# Mutating a nanobody against a bacterial ABM domain-containing protein

The target, a bacterial ABM domain-containing protein: MSIWVILKSQVKSEKYDDLMGFLEKNLPRVRSFPGCFGVSVQRSSDDRTMLFQERWLSRSHHESYLESISQNGVMEALAGFLEKPPEILYLEDVDI

The starting nanobody (both chains are numbered sequentially): QVQLQESGGGLVQAGGSLRLSCAASGSTFFIPAMGWYRQAPGKEREFVAAITFFGSTRYADSVKGRFTISRDNAKNTVYLQMNSLKPEDTAVYYCAVRLSLRSEPGYWGQGTQVTVSS

The two are predicted to dock like this:
């Protein structure tokens, strides 16, 4: 059963525009990664919170993506734009 | 938000062993990396060891061969097994959450005291 993956990030005050440039280059990679069904991105009105709402075939597929970016330097580059590690939630649909 | 709770500190004689634990809780189900740091009185906080979710580890030279970091991903808990303890290991030991082995820590625990007597 496919799942939601929700990432909530706090963006460093002067880094929003740089992060947008980074994401333009890197979101196609996550969207094309095996098991990714889609990624949408939202921001708070003050540009300090950024939310990633992602649909994945499974938690294991998302963990494989995270392992890939931990090995190629993308995760460390991402850390440079954020105040702290993102909150990451794995959620299932509720049948109601 | 991630909350970190260290435990396992105490007083031990030189040559002895202690096992520290740090449990992460909060609104996240995935913690990319965790680490241990220590701070002796009058000194700067220094890196001790780190481990990623995927099992990669890194150690300070001063503890290699004596300390072992491990983690239980299901419990979001990191451990530090400290063997062959020396008086110079006396410090407050802090747990931290990191995005990778090389990034700055983003969340810190309150620390647990380790005292090694001769």
């Amino acid at each position: 059963m496919s799942i939601w993956v929700i990432l909530k990030s706090q963006v460093k005050s002067e880094k929003y525009d740089d992060l947008m440039g980074f994401l333009e280059k890197n979101l196609p990679r996550v969207r094309s990664f095996p098991g990714c069904f889609g990624v949408s991105v939202q921001r708070s009105s003050d540009d300090r919170t950024m939310l990633f709402q992602e649909r994945w075939l499974s938690r294991s597929h998302h963990e494989s993506y995270l392992e890939s970016i931990s090995q190629n330097g993308v995760m460390e580059a991402l850390a440079g734009f954020l105040e702290k590690p993102p909150e990451i939630l794995y959620l299932e649909d509720v049948d109601i | 938000q991630v909350q970190l709770q260290e435990s396992g500190g105490g007083l031990v004689q030189a040559g002895g062993s202690l096992r520290l634990s740090c449990a992460a809780s909060g609104s996240t189900f995935f913690i990319p990396a965790m680490g241990w740091y220590r701070q002796a009185p009058g000194k700067e906080r220094e890196f001790v060891a780190a481990i990623t979710f995927f099992g990669s580890t890194r150690y300070a030279d001063s503890v290699k061969g004596r300390f072992t970091i491990s983690r239980d991903n299901a419990k979001n808990t990191v451990y530090l097994q400290m063997n062959s303890l020396k008086p110079e290991d006396t410090a407050v030991y802090y747990c931290a959450v990191r995005l990778s082995l090389r990034s700055e820590p983003g969340y810190w625990g309150q620390g647990t005291q380790v005292t090694v007597s001769s």

All structures, gains, losses and ties described here were computed rather than measured.

## Step 1: F29Y

F29Y in the binder's CDR1 was predicted to stabilize the complex greatly. Phe29 had packed against target Leu89 and made backbone hydrogen bonds to Arg59 and Ile88. Tyr29 gave up those bonds and lay against Leu89 and Glu87, which binder Tyr107 now also touched.

Binder Ser27 and Thr28 lost their hydrogen bonds to target Glu87 and Ile88, but Thr28 paired backbone to backbone with target Tyr90. The more polar ring may have helped the loop settle differently along this strand. F29Y was kept.

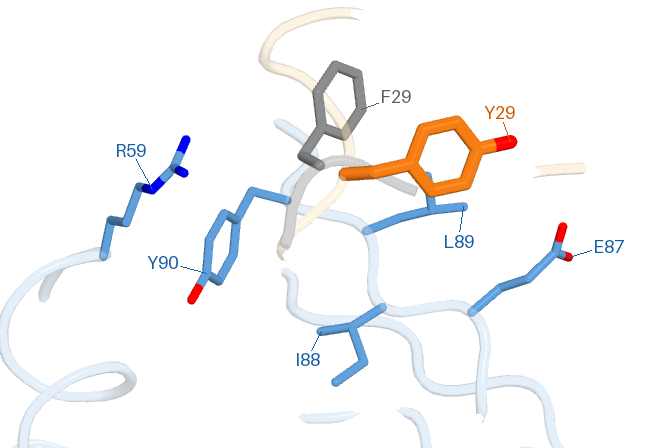
F29Y near target Arg59 and Glu87 to Tyr90, with the old side chain gray, the new one orange and target residues blue. Only one of the repeated predictions is pictured each time, with dashes for its possible hydrogen bonds; the text follows the consensus of the predictions, so the two can differ.

## Step 2: S27E

S27E in CDR1 made essentially no difference to the prediction and was not kept. Serine and glutamate both hydrogen-bonded to target Arg59 through their backbone, which probably explains why the side chain mattered little.

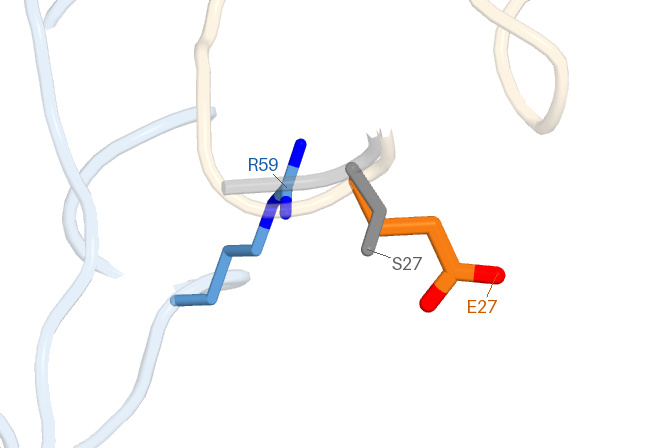
S27E beside target Arg59.

## Step 3: S27E and L99I

Pairing S27E with L99I in CDR3 came out far behind in the prediction. Binder Leu99 had rested on a hydrophobic patch of target Met75, Leu78, Ala79 and Pro86, but the mutant could not be placed reliably. Since S27E alone was neutral, suspicion fell on the isoleucine.

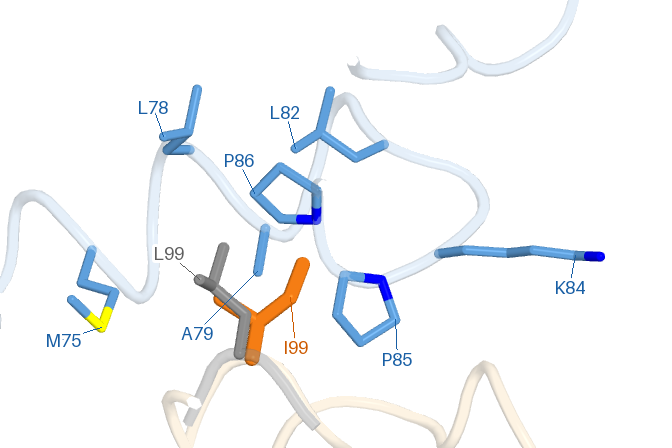
L99I with target Met75, Leu78, Ala79, Pro85 and Pro86.

## Step 4: P32F

P32F in CDR1 was computed to be strongly unfavorable. Pro32 had only grazed target Ile88, whereas phenylalanine reached Ser70 and Met75. However, binder Thr28 lost its backbone bond to target Tyr90, and binder Tyr107 left Glu87. Adding bulk or removing proline's rigidity may have disturbed the loop.

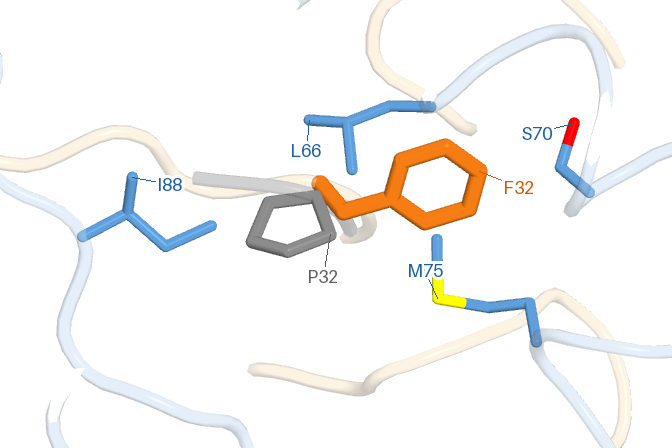
P32F among target Leu66, Ser70, Met75 and Ile88.

## Step 5: L99I

On its own, L99I was predicted to destabilize the complex severely. Again no dependable binding arrangement emerged, so this mutation was enough to account for step 3. Isoleucine branches closer to the backbone than leucine and perhaps fitted the hydrophobic patch poorly in this design.

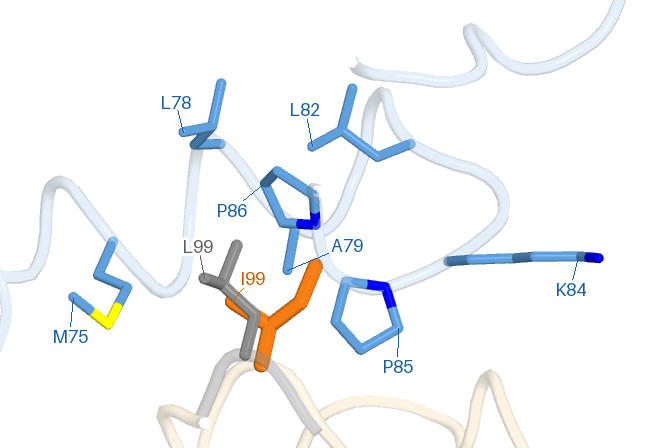
L99I near target Met75, Leu78, Ala79 and Pro86.

## Step 6: I31P

The prediction put I31P, in CDR1, far behind. Ile31 had no lasting contact with the target, yet the mutant's placement became uncertain. Proline restricts the backbone, and a second one next to binder Pro32 may have distorted the loop.

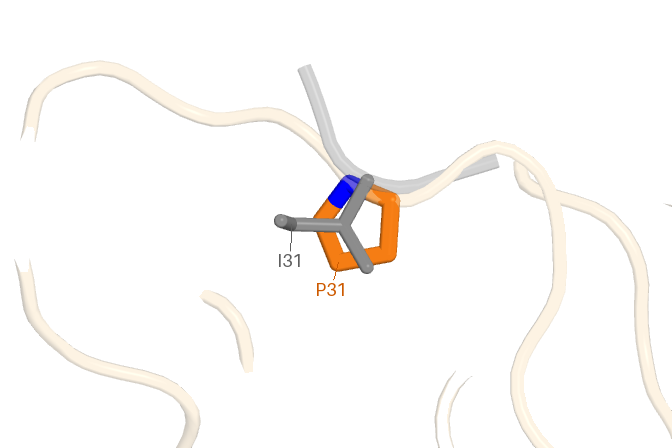
I31P, with no target residue near enough to draw.

## Step 7: S27E, T28D and L99I

Together, S27E, T28D and L99I came out ahead in the prediction, and all three were carried forward. Binder Glu27 kept the backbone bond to target Arg59. Asp28 kept the one to Tyr90 but lost threonine's packing on Leu89, while binder Tyr29 left Glu87. Binder Ile99 touched target Met75, Ala79 and Pro86, exchanging Leu78 for Pro85.

Only T28D separated this design from that of step 3, so aspartate made the difference in this setting, although the contacts do not show how.

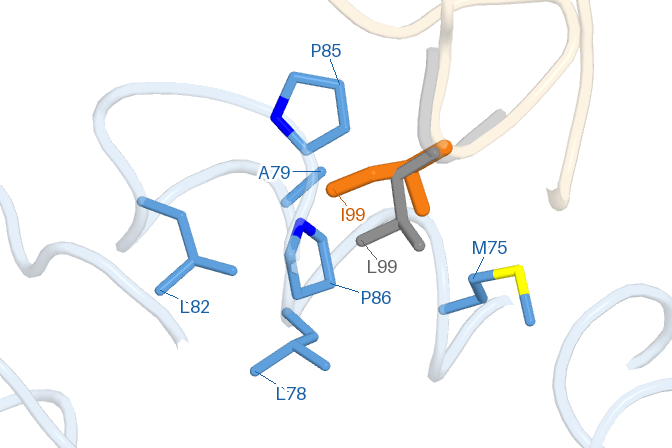
L99I facing target Met75, Leu78, Ala79, Pro85 and Pro86.

## Step 8: R98A and I99L

R98A and I99L in CDR3 were computed to be favorable, giving a new best design so far. Binder residue 98 only brushed target Pro85 before and after, and the restored Leu99 touched the same residues as isoleucine. The backbone bond to target Glu87 passed from binder Val2 to Gln1, and Val97 eased off Pro85.

Leucine may have fitted better, or removing arginine's bulk and charge may have helped the loop. The two effects could not be separated.

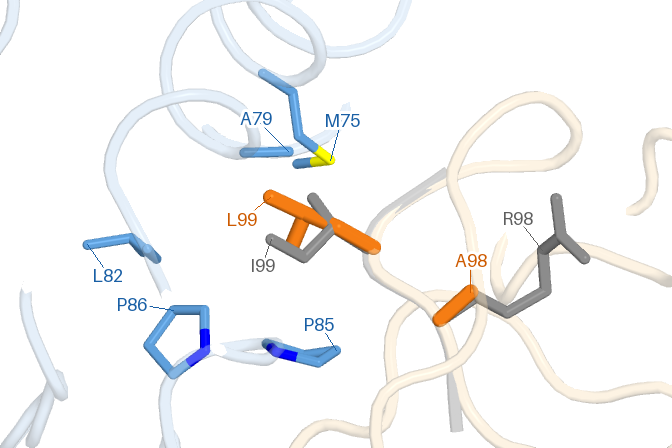
I99L and R98A near target Met75, Ala79, Pro85 and Pro86.

## Step 9: G106I

A large destabilization was predicted for G106I in CDR3. Glycine had sat lightly against target Lys84 and Pro85. Isoleucine packed on Lys84, but the binder shifted, losing the backbone bonds from its residues 1, 27 and 28 to target Glu87, Arg59 and Tyr90.

Binder Asp28 moved to target Ile88 and Leu89, and Tyr29 to Pro85. There was probably too little room for this side chain in the earlier arrangement.

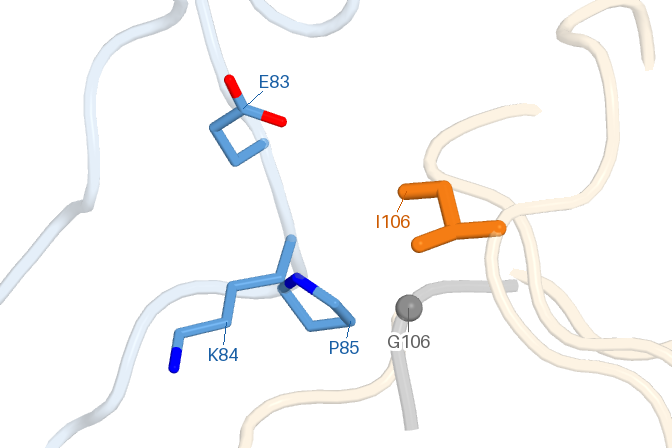
G106I beside target Glu83, Lys84 and Pro85.

## Step 10: R102S and G106A

R102S with G106A, both in CDR3, proved strongly unfavorable in the computation. No reliable complex emerged, even though binder Arg102 had made no stable target contact. This fits a need for glycine beside target Lys84 and Pro85, but alanine was not tested alone.

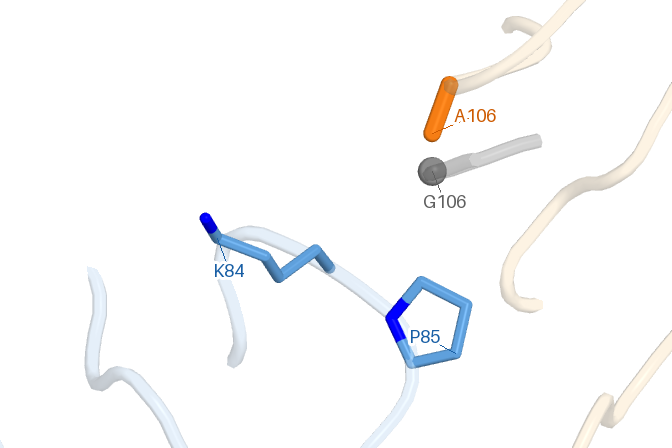
G106A next to target Lys84 and Pro85.

## Step 11: E27L and D28E

E27L and D28E left the design far behind in the prediction. Binder Leu27 lost the bond to target Arg59, and Glu28 packed on Leu89 instead of pairing with Tyr90. Binder Phe30 lost its backbone bond to Ile88 and its contact with Glu63, while Gln1 released Glu87.

New packing of binder Ser100 on target Glu76 did not compensate. Either mutation could have loosened CDR1 from the strand.

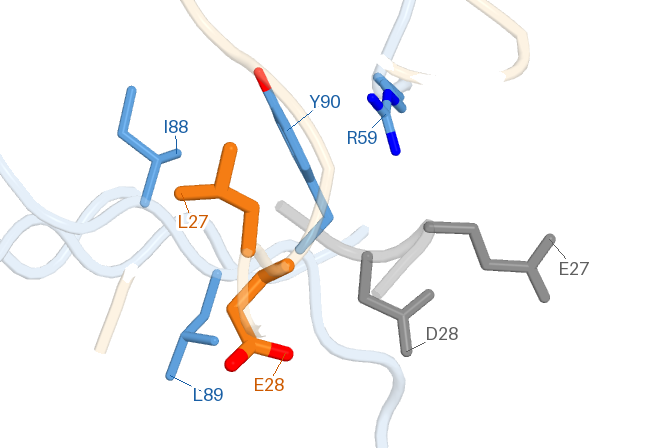
D28E and E27L near target Arg59, Ile88, Leu89 and Tyr90.

## Step 12: D28L and Y29V

The combination of D28L and Y29V was predicted to be highly destabilizing. The binder's pairing with target Tyr90 and its packing on Leu89 gave way to glancing contacts around Ile88 and Leu89. Binder Glu27 also lost Arg59, and Phe30 lost Glu63 and its bond to Ile88. Hydrophobic character alone seemed insufficient to hold this stretch in place.

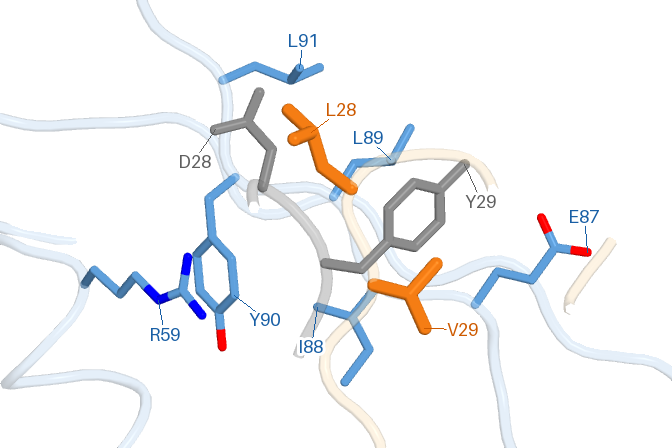
D28L and Y29V along target Glu87 to Leu91, with Arg59.

## Step 13: Y29I and L99Y

Y29I with L99Y came out far behind computationally. Binder Ile29 still packed on target Leu89, and Tyr99 kept all of leucine's partners while adding Leu78. The contacts explain neither the loss nor which mutation caused it.

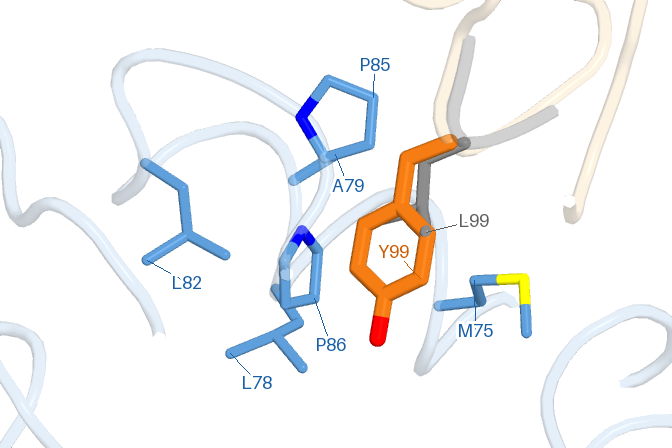
L99Y by target Met75, Leu78, Ala79, Pro85 and Pro86.

## Step 14: I31P

Applied to the best design so far, I31P was computed to be very unfavorable. Neither residue held a target contact, but nearby binder residues 27 and 28 lost their backbone bonds to Arg59 and Tyr90. Binder Asp28 replaced Tyr29 against target Leu89. As in step 6, proline appeared to act indirectly through loop shape.

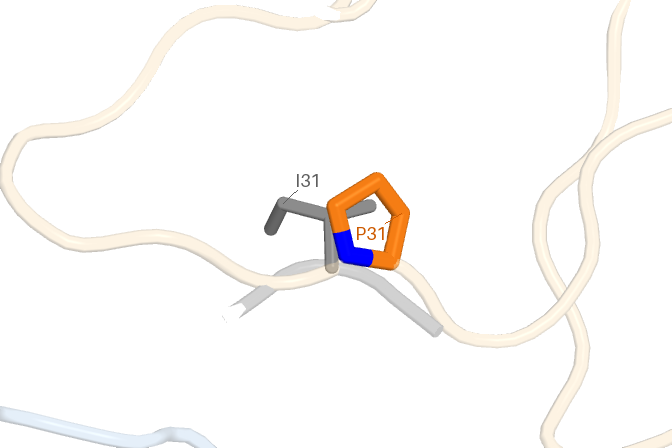
I31P, with no target residue within drawing distance.

## Step 15: F54Y

F54Y in CDR2 was predicted to destabilize the complex. Phe54 had packed along a target helix at Glu63, Leu66 and Glu67. Tyrosine kept the last two contacts and hydrogen-bonded to the backbone of Glu63 and Glu67, while binder Gln1 lost its bond to Glu87. Helical backbone groups usually have partners already, so the new bonds may not have repaid the cost of burying a hydroxyl.

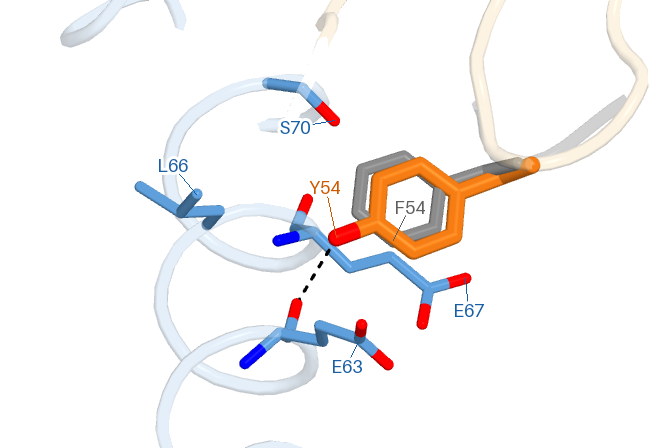
F54Y against target Glu63, Leu66, Glu67 and Ser70.

## Step 16: P32F, F53G and L99I

The trio P32F, F53G and L99I fell far behind in the prediction. Binder Phe32 reached target Pro85, Pro86 and Ile88, Ile99 added Leu82 and Lys84, and Ile31 and Ser100 packed on Leu66 and Glu76, respectively.

However, removing the Phe53 ring from CDR2 ended its contact with target Glu63, and the backbone bonds to Glu87, Arg59 and Tyr90 disappeared. The extra packing apparently could not replace these anchors.

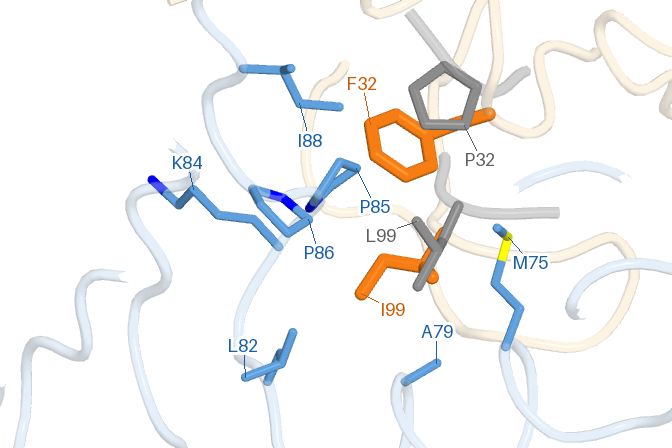
L99I and P32F near target Met75, Ala79, Pro85, Pro86 and Ile88.

## Step 17: I31P and F53G

I31P plus F53G was computed to be strongly unfavorable, with no trustworthy placement on the target. Glycine removed the ring that had lain on target Glu63, but I31P was already damaging alone, so the cost of F53G remained unknown.

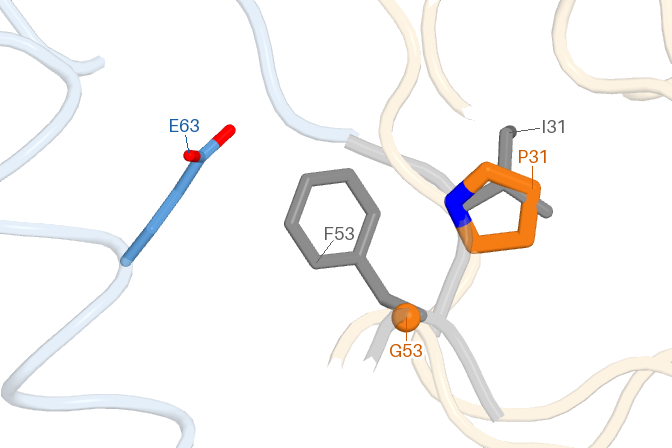
F53G and I31P, with target Glu63.

## Step 18: V97Y and S100Y

V97Y and S100Y in CDR3 came out behind in the prediction. Where valine had just brushed target Pro85, Tyr97 packed on it and bonded to the Pro86 backbone. Binder Tyr100 packed on Glu76 and Ala79 but gave up serine's hydrogen bond to Glu76, and the bond to Glu87 returned from binder Gln1 to Val2. Crowding or the lost serine bond might have been responsible.

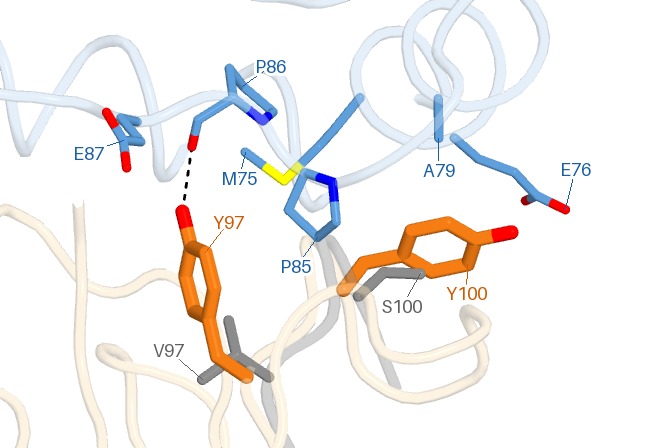
S100Y and V97Y near target Glu76, Ala79, Pro85 and Pro86.

## Step 19: E27S and R102G

E27S with R102G left the prediction about level and was not adopted. Binder Ser27 retained the backbone bond to target Arg59, echoing step 2. Gly102 grazed target Glu76, and the bonds from binder Gln1 to Glu87 and Ser100 to Glu76 vanished without evident net cost.

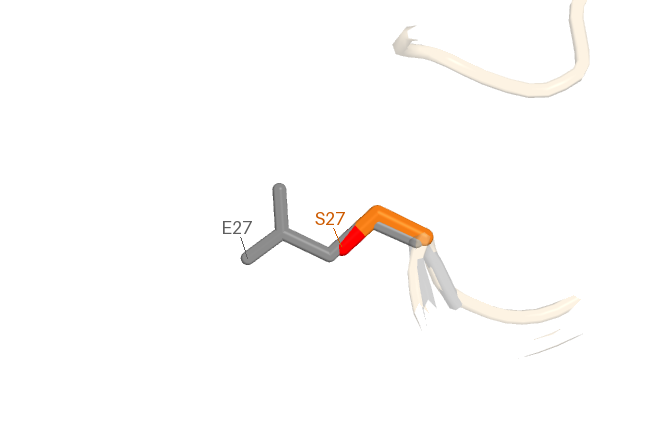
E27S, with no target residue close enough to show.

## The final design

The best design overall came from step 8 and carried S27E, T28D, F29Y and R98A. It was predicted to form a far more stable complex than the starting nanobody, with a confidently modelled interface.

Final sequence: QVQLQESGGGLVQAGGSLRLSCAASGEDYFIPAMGWYRQAPGKEREFVAAITFFGSTRYADSVKGRFTISRDNAKNTVYLQMNSLKPEDTAVYYCAVALSLRSEPGYWGQGTQVTVSS

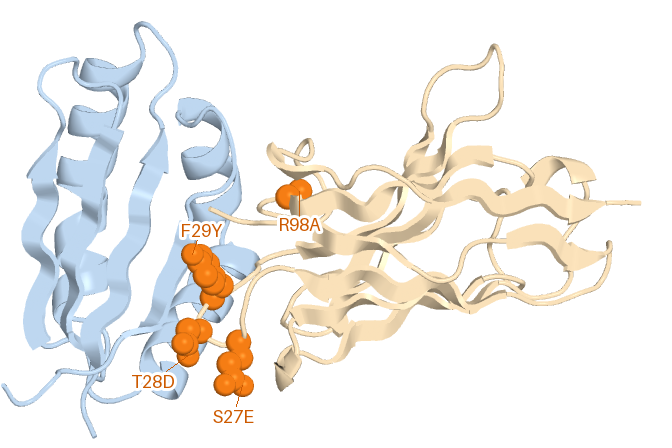
The whole final complex, with the target pale blue, the binder pale orange and side chains that differ from the start as orange spheres.

## What this target wants from a binder

The predictions favor a CDR1 whose backbone bonds to target Arg59, Tyr90 and Ile88 through binder positions 27, 28 and 30. Serine or glutamate served at 27, aspartate was preferred at 28, and tyrosine at 29 covered target Leu89. Binder Phe30, never varied, bridged target Glu63, Leu66, Ile88 and Tyr90.

In CDR2, the favored design laid Phe53 and Phe54 on the target helix, with phenylalanine preferred over tyrosine at 54. In CDR3, it placed leucine at 99 on target Met75, Ala79, Pro85 and Pro86, and Tyr107 on Lys84 and Pro85. Small residues sat at 98 and 100, with the serine's bond to target Glu76 apparently dispensable.

The predictions argue against proline at binder position 31, phenylalanine at 32 and replacing Gly106, while isoleucine at 99 was tolerated only alongside Asp28. Above all, they disfavor extra packing that comes at the expense of CDR1's backbone hydrogen bonds.